This site on the DUF3761 domain-containing protein from Solirubrobacterales poses a mixed chemical problem. An aromatic patch, formed by the target's Tyr37, Tyr47 and Phe125, lies among charges of both signs: Lys36, Lys39 and Arg49 as well as Asp34 and Asp106. A binder must cover the rings while accommodating the charges around them.

Target sequence: MSHRLPLGLLAAAIGGLSLVPASASAATCSLSADDKYHKANNAKPTYTRSLKATGGASCATAKKMIGAYYKCRVSGGKGKKGRCSKKVLGYSCSEKRSNVIATQFDATATCRKGKARIVTAYTQFT

Starting 65-residue minibinder: MPDAIIQQAIRTQAPNDEAEEKAMRKFFELRDGGSSSPEEIAEKALPGFDESILEKVREEILKAQ

Predicted complex (target, then binder):
Amino acid sequence: MSHRLPLGLLAAAIGGLSLVPASASAATCSLSADDKYHKANNAKPTYTRSLKATGGASCATAKKMIGAYYKCRVSGGKGKKGRCSKKVLGYSCSEKRSNVIATQFDATATCRKGKARIVTAYTQFT
Amino acid sequence: MPDAIIQQAIRTQAPNDEAEEKAMRKFFELRDGGSSSPEEIAEKALPGFDESILEKVREEILKAQ
């Protein structure tokens, strides 16, 4: 009599909501054309593609971060390829680079201070 | 990389600073849009450039692919 084997209990995976916070309105900061492209200067990266501020960070502070983070990157003696290893406006920043070639790279930087978060994507000519 | 070919042409061959700035802004706009091929970006970003420069850029893009 092989009919006594219990069927395996399948714990139904609860199709729950993602843990993505609903309060994270994507605070994409507006960038004018002059905010985005800067031919050869010592204040900002060559091209800022995007800027986001969340978790209580303001777009005014995020716009200041563009220049302040750039200055941190380039002040360490490595020029425009330099990386920032210090806090910037009280934020701790890290970045991922892509499309790296001899004359330029793309990067996405994330800066955090408590719940405040600033994300900027940029291209740097070197 | 095809994008670098176009950027280098803009940086070195633009007839003046205003043309360079306009071409570079258009280049980044098309790149951000994500739907343009390198050939299309060159055609749209370089309209004020000498035709011989455009032909060379097209040729170099083809070699890079």
């Amino acid at each position: 009599m092989s009919h006594r084997l219990p069927l395996g209990l399948l714990a139904a995976a609860i199709g729950g909501l993602s843990l993505v916070p609903a309060s994270a309105s994507a605070a994409t900061c507006s960038l004018s054309a002059d905010d985005k492209y800067h031919k050869a200067n010592n204040a900002k990266p060559t091209y800022t593609r995007s800027l986001k501020a969340t978790g209580g960070a303001s777009c005014a502070t995020a716009k200041k971060m563009i220049g302040a983070y750039y200055k941190c990157r380039v002040s360490g003696g490595k020029g425009k390829k330099g990386r920032c290893s210090k806090k910037v406006l009280g934020y701790s920043c890290s970045e991922k680079r892509s499309n790296v070639i001899a004359t330029q790279f793309d990067a996405t930087a994330t800066c955090r201070k408590g719940k405040a978060r600033i994300v900027t994507a940029y291209t740097q000519f070197t | 990389m095809p994008d670098a070919i176009i950027q280098q042409a803009i940086r070195t061959q633009a007839p003046n600073d205003e043309a360079e700035e306009k071409a570079m802004r258009k280049f980044f706009e098309l790149r951000d849009g994500g739907s343009s091929s390198p050939e299309e970006i060159a055609e749209k970003a370089l309209p004020g450039f000498d035709e011989s420069i455009l032909e060379k850029v097209r040729e170099e893009i083809l070699k890079a692919q």

All structures here are computed, and every statement about binding is a prediction from a modelled interface, not a measurement. The starting binder, which serves as the first lead, meets the target mainly through its second helix, with further contacts from its first.

The first candidate carries Q7T and is far more likely to bind, by the model. In the binder's first helix, Thr7 keeps the hydrogen bond to target Gln104 and the contact with Phe125 that glutamine made. Nearby, binder Gln8 and Arg11 gain hydrogen bonds to target Thr103, so the shorter side chain may let this helix settle more favorably. This candidate becomes the current lead.

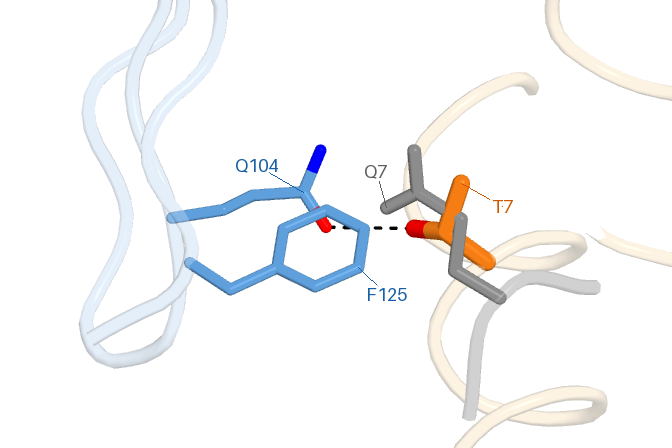
Q7T beside target Gln104 and Phe125, with the old side chain gray, the new one orange and target residues blue. In every panel, a dashed line is a polar contact in that particular model; only those that persist from model to model count as bonds in the text.

With D32S, the model rates binding less likely. Binder Asp32, in the second helix, forms a salt bridge with target Lys36, hydrogen-bonds to Tyr47 and rests against Arg49. Serine only grazes Tyr47 and Arg49, and probably lacks the reach and charge for this basic corner. Asp32 stays.

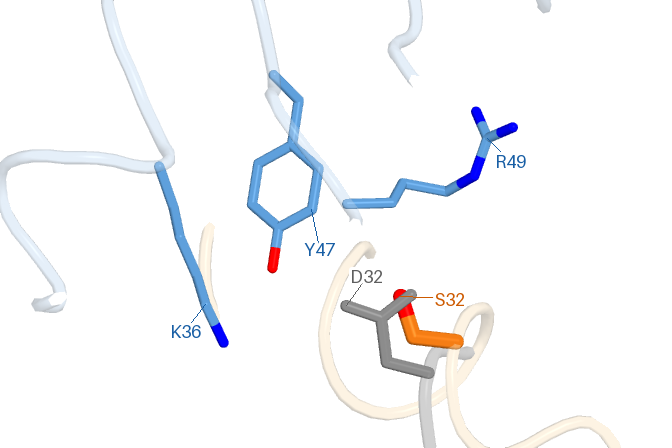
D32S with target Lys36, Tyr47 and Arg49.

E21R makes binding more likely in the model. Both side chains at this second-helix position lie against target Tyr37, but the neighboring binder Glu20 now also touches that tyrosine and hydrogen-bonds to it. Arginine suits aromatic surfaces and may help organize this cluster, although the Thr103 bonds and a salt bridge from binder Arg25 to target Asp34 are lost. The current lead now carries Q7T and E21R.

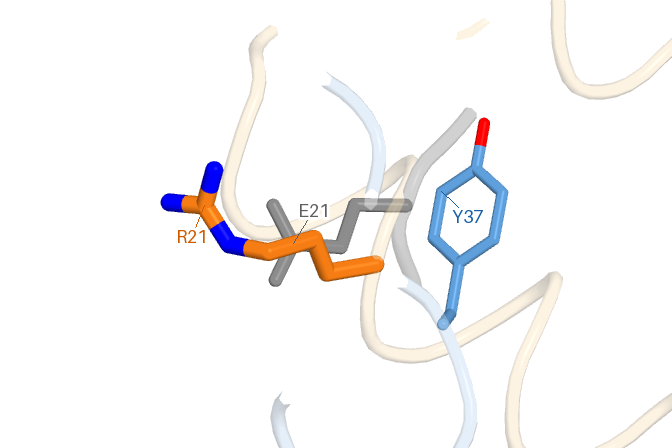
E21R with target Tyr37.

The R31E candidate is much less likely to bind, by the model. Binder Arg31, on the second helix, makes a salt bridge with target Asp106 and a hydrogen bond to Thr123. Glutamate would set one negative charge against another, which plausibly explains why no reliable bound arrangement emerges. The lead keeps Arg31.

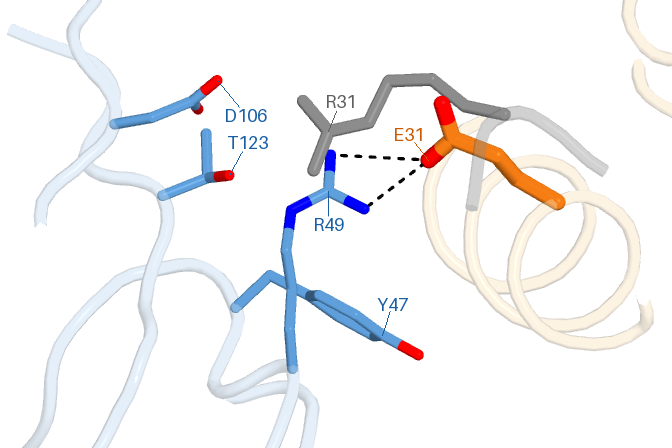
R31E with target Tyr47, Arg49, Asp106 and Thr123.

Combining E20D and R25K sharply lowers the predicted likelihood of binding. Binder Glu20 bridges to target Lys39 and hydrogen-bonds to Tyr37, whereas the shorter aspartate hardly reaches either. Binder Arg25 bonds to the backbone of target Ala33 and Tyr37, whereas lysine holds no lasting contact. Both charges are conserved, which points to geometry, but this candidate cannot apportion the loss. Neither substitution is kept.

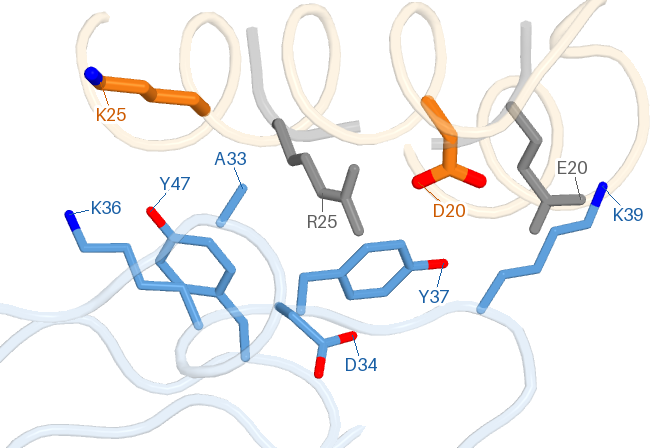
E20D and R25K with target Ala33, Asp34, Lys36, Tyr37, Lys39 and Tyr47.

D17E leaves the design far less likely to bind, by the model. Binder Asp17, early in the second helix, forms a salt bridge with target Lys39. Glutamate makes no persistent contact, and binder Arg25 also loses its backbone bonds to the target. An extra methylene apparently misplaces the carboxylate, and Asp17 is retained.

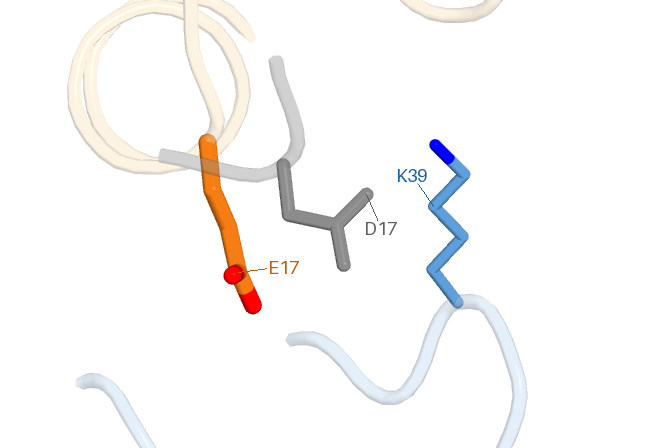
D17E with target Lys39.

For E20I, the model finds binding much less likely. Isoleucine can supply neither the salt bridge to target Lys39 nor the hydrogen bond to Tyr37, and the complex is not placed with confidence. Hydrophobic bulk seems a poor replacement for these polar links, so Glu20 stays.

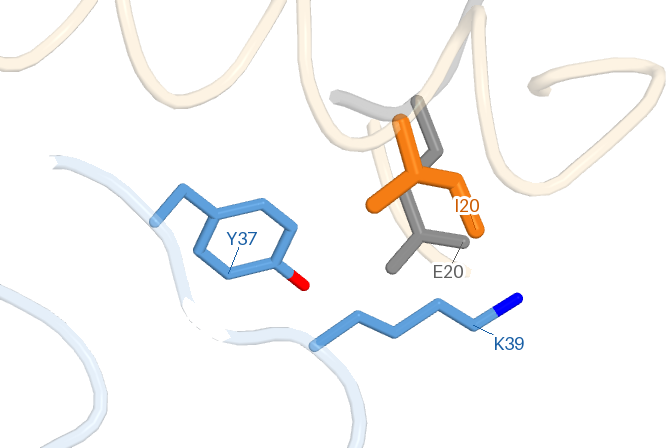
E20I, laid onto the earlier design's pose, with target Tyr37 and Lys39.

R11D also makes binding far less likely in the model. Binder Arg11 extends from the first helix to lie against target Phe125, and with aspartate there is no dependable docking. A short anion is probably ill suited to an aromatic ring that a long cationic side chain can cover. The substitution is dropped.

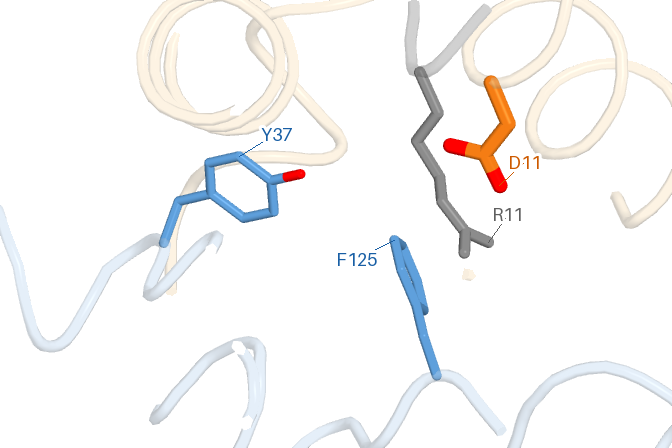
R11D, laid onto the earlier design's pose, with target Tyr37 and Phe125.

By the model, the D32E candidate is much less likely to bind. In the current lead, binder Asp32 hydrogen-bonds to target Tyr47 and forms a salt bridge with Arg49. Glutamate still touches Arg49 but makes neither bond, suggesting that the position of the charge matters as well as its sign. The lead is unchanged.

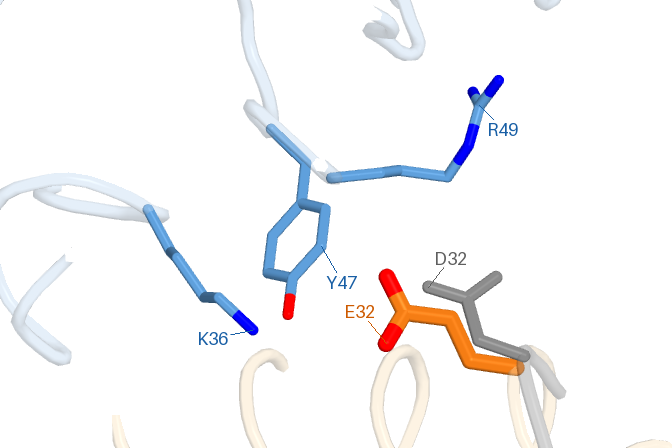
D32E with target Lys36, Tyr47 and Arg49.

D32S, now tested on the lead that contains Arg21, greatly reduces the modelled likelihood of binding. Serine again only brushes target Tyr47 and Arg49, and binder Arg31 ends up near the like-charged Arg49. With both a smaller neutral residue and a longer acid faring worse, aspartate appears to fit best, and it remains.

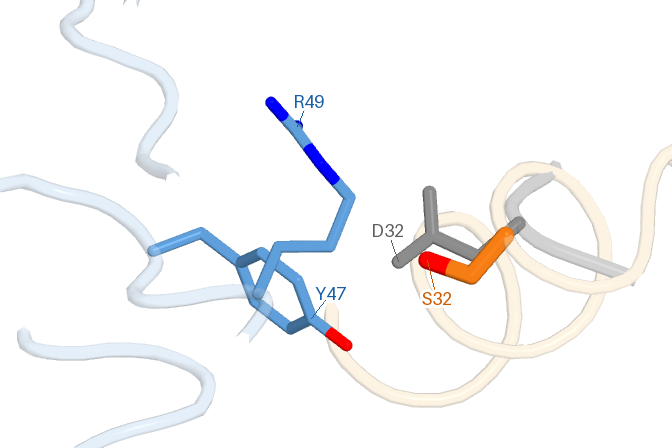
D32S with target Tyr47 and Arg49.

A candidate with A4N and R25M is far less likely to bind, by the model. In the first helix, binder Ala4 scarcely meets the target, while asparagine bonds to the Thr103 backbone and touches Phe125. Binder Met25 contacts target Ala33 and Lys36 without arginine's backbone bonds. The binder shifts, losing the Arg11 contact with target Phe125 and the Asp32 bond to target Tyr47. The new contacts seem not to compensate, though the substitutions cannot be judged separately, and both are dropped.

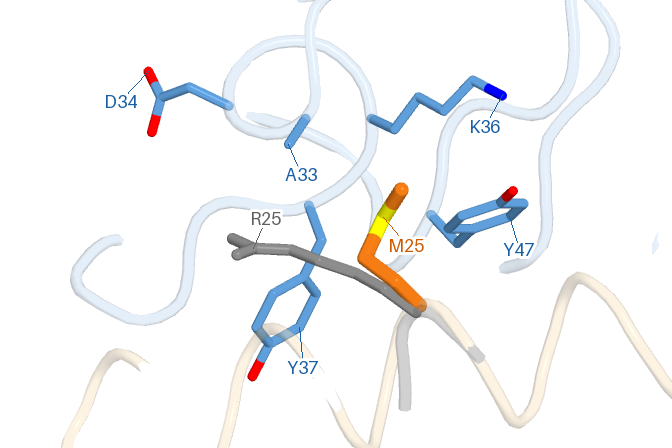
R25M with target Ala33, Asp34, Lys36, Tyr37 and Tyr47.

The model judges F28A with R31Y much less likely to bind. Binder Phe28, in the second helix, covers target Tyr47, Thr123 and Phe125. Alanine removes that ring, while tyrosine at position 31 removes the charge that pairs with target Asp106. Either loss could explain the absence of a credible complex, and the lead keeps both original residues.

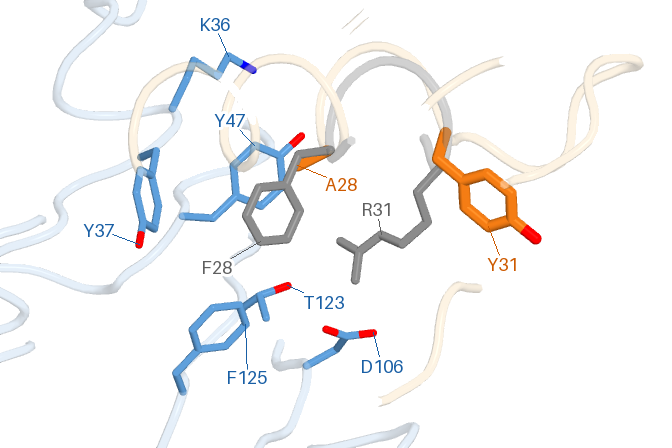
F28A and R31Y, laid onto the earlier design's pose, with target Lys36, Tyr37, Tyr47, Asp106, Thr123 and Phe125.

On its own, R25K makes predicted binding far less likely. Lysine again finds no stable partner, giving up arginine's bonds to the backbone of target Ala33 and Tyr37 and its contact with Lys36. Positive charge alone is evidently not what this position contributes. Lysine is not adopted.

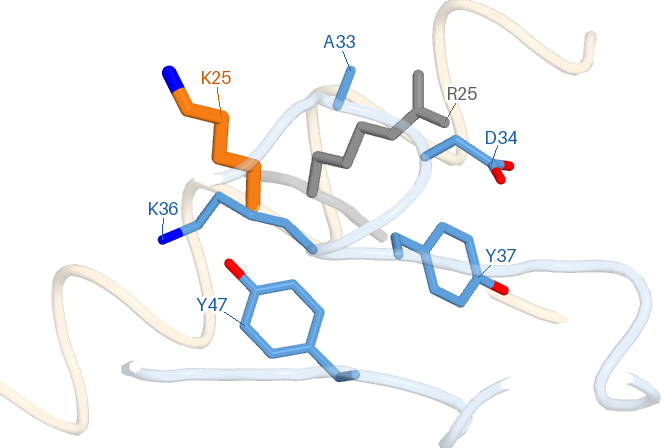
R25K with target Ala33, Asp34, Lys36, Tyr37 and Tyr47.

With R25W, binding is much less likely, by the model. Tryptophan bonds to the backbone of target Lys36 and lies against Tyr47 and Arg49, but the binder moves. Its Thr7 leaves target Phe125, and its Glu20 no longer rests against Tyr37 and Lys39. The large ring may win local contacts at the expense of the overall fit, and the lead stands.

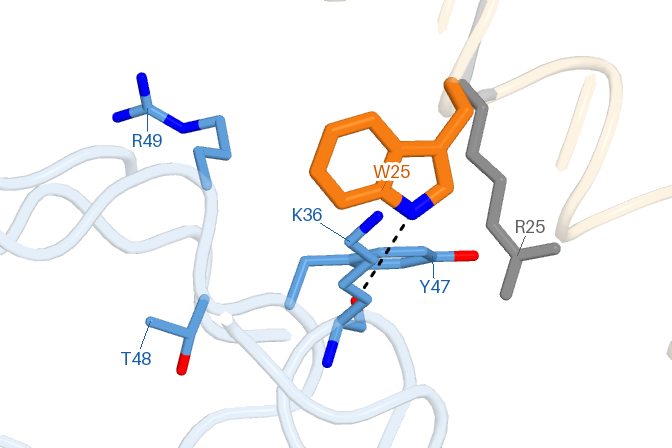
R25W, with the old binder laid onto the new pose, beside target Lys36, Tyr47, Thr48 and Arg49.

R31F yields a candidate that the model considers far less likely to bind. Phenylalanine cannot reproduce the salt bridge to target Asp106 or the hydrogen bond to Thr123, and the binder's placement becomes uncertain. A neutral ring thus fares poorly, as the acid did, suggesting a need for a positive hydrogen-bond donor. Arg31 stays.

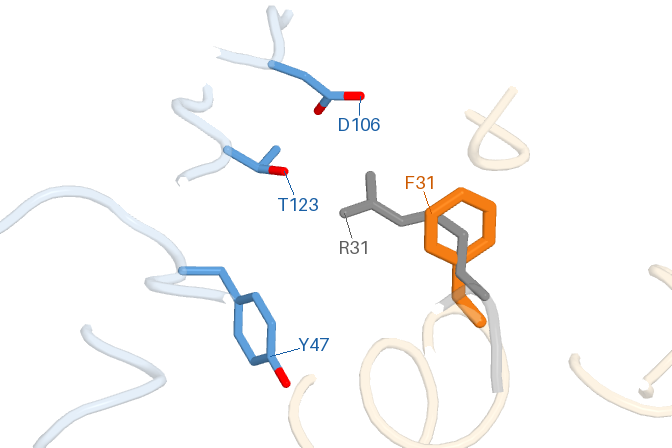
R31F with target Tyr47, Asp106 and Thr123.

After R21Q, the modelled likelihood of binding falls steeply. Glutamine still touches target Tyr37 and adds a hydrogen bond to the Lys39 backbone. However, binder Glu20 no longer lies against Tyr37, and binder Arg25 trades its bond to target Ala33 for a salt bridge with Asp34. This partly reverses the changes seen with E21R, consistent with Arg21 supporting its neighbors. The lead keeps arginine.

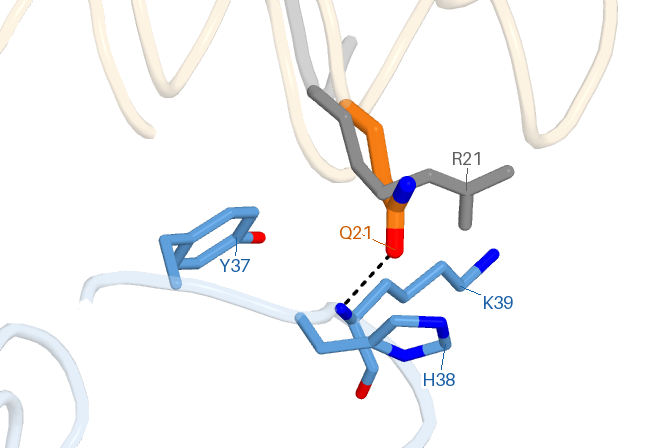
R21Q with target Tyr37, His38 and Lys39.

Together, E20F and M24A make the design much less likely to bind, by the model. Binder Phe20 contacts target His38 and Phe125 in place of Tyr37 and Lys39. Binder Met24 spans target Tyr37 and Phe125, whereas alanine only skims the surface. The binder is displaced and its Asp17 loses the salt bridge to target Lys39. Removing both a polar anchor and a hydrophobic contact is the likely cause, with their shares unresolved. Neither substitution is carried forward.

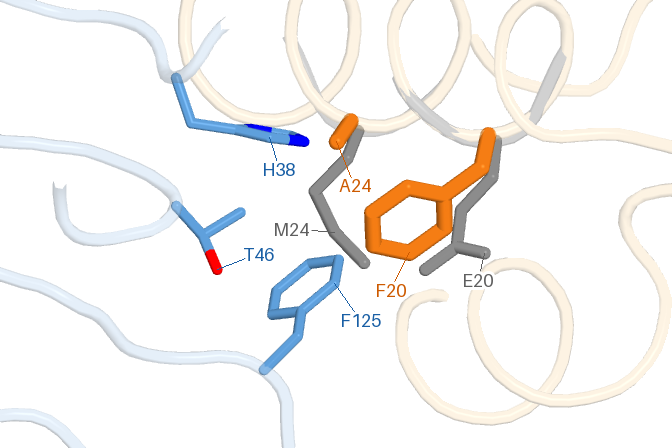
E20F and M24A, with the old binder laid onto the new pose, beside target His38, Thr46 and Phe125.

The candidate with R25D and P47A is more likely to bind, by the model. Binder Asp25 gives up arginine's backbone bonds and instead hydrogen-bonds to target Tyr47, which binder Asp32 no longer does. Binder Met24 gains contact with Tyr47, and binder Phe28 exchanges target Phe125 for Arg49. A short acid may suit the basic surroundings of Tyr47, offering an alternative to arginine that lysine, methionine and tryptophan do not. Binder position 47 lies in a loop and stays clear of the target as either proline or alanine, but an indirect effect is possible, so neither substitution can take the credit alone. Both are kept.

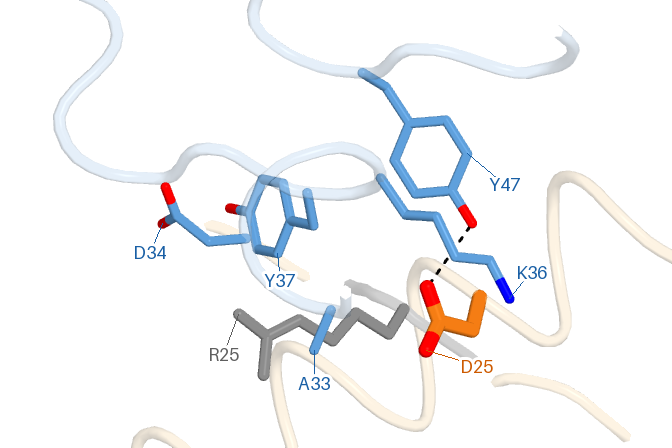
R25D with target Ala33, Asp34, Lys36, Tyr37 and Tyr47.

The best design overall carries Q7T, E21R, R25D and P47A. It has a confidently predicted interface and, by the model, is far more likely to bind than the starting design.

Final sequence: MPDAIITQAIRTQAPNDEAERKAMDKFFELRDGGSSSPEEIAEKALAGFDESILEKVREEILKAQ

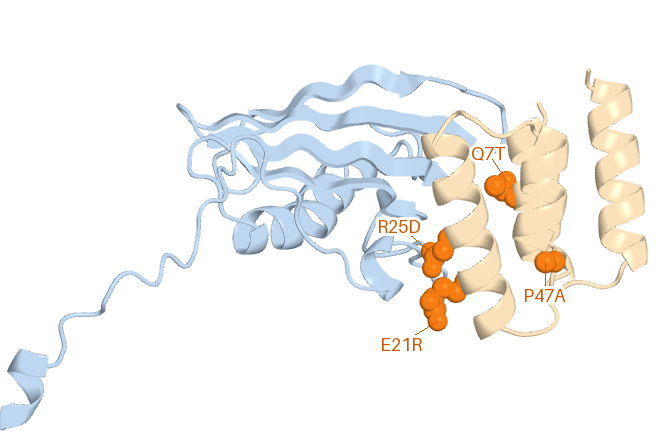
The whole final complex, with the target pale blue, the binder pale orange and the side chains that differ from the start as orange spheres.

For this target, the predictions favor a hydrophobic center ringed by precisely placed polar groups. Binder Met24 and Phe28 cover the aromatic patch, although each was replaced only alongside another substitution. In the first helix, Thr7 suits target Gln104 and Phe125, and Arg11 lies against the same ring. Binder Arg21 is favored at target Tyr37, and Arg31 opposite target Asp106. The target's basic residues call for acids of particular lengths: binder Asp17 and Glu20 at Lys39, and binder Asp32 at Arg49. Binder position 25 accepts arginine or, in the company of P47A, an aspartate directed at target Tyr47.

The predictions disfavor lengthening the acids at binder positions 17 and 32, removing the charge at 20, 21, 31 or 32, reversing it at 11 or 31, and placing lysine or tryptophan at 25. A conserved charge or an added contact is not enough when the surrounding interactions are disturbed.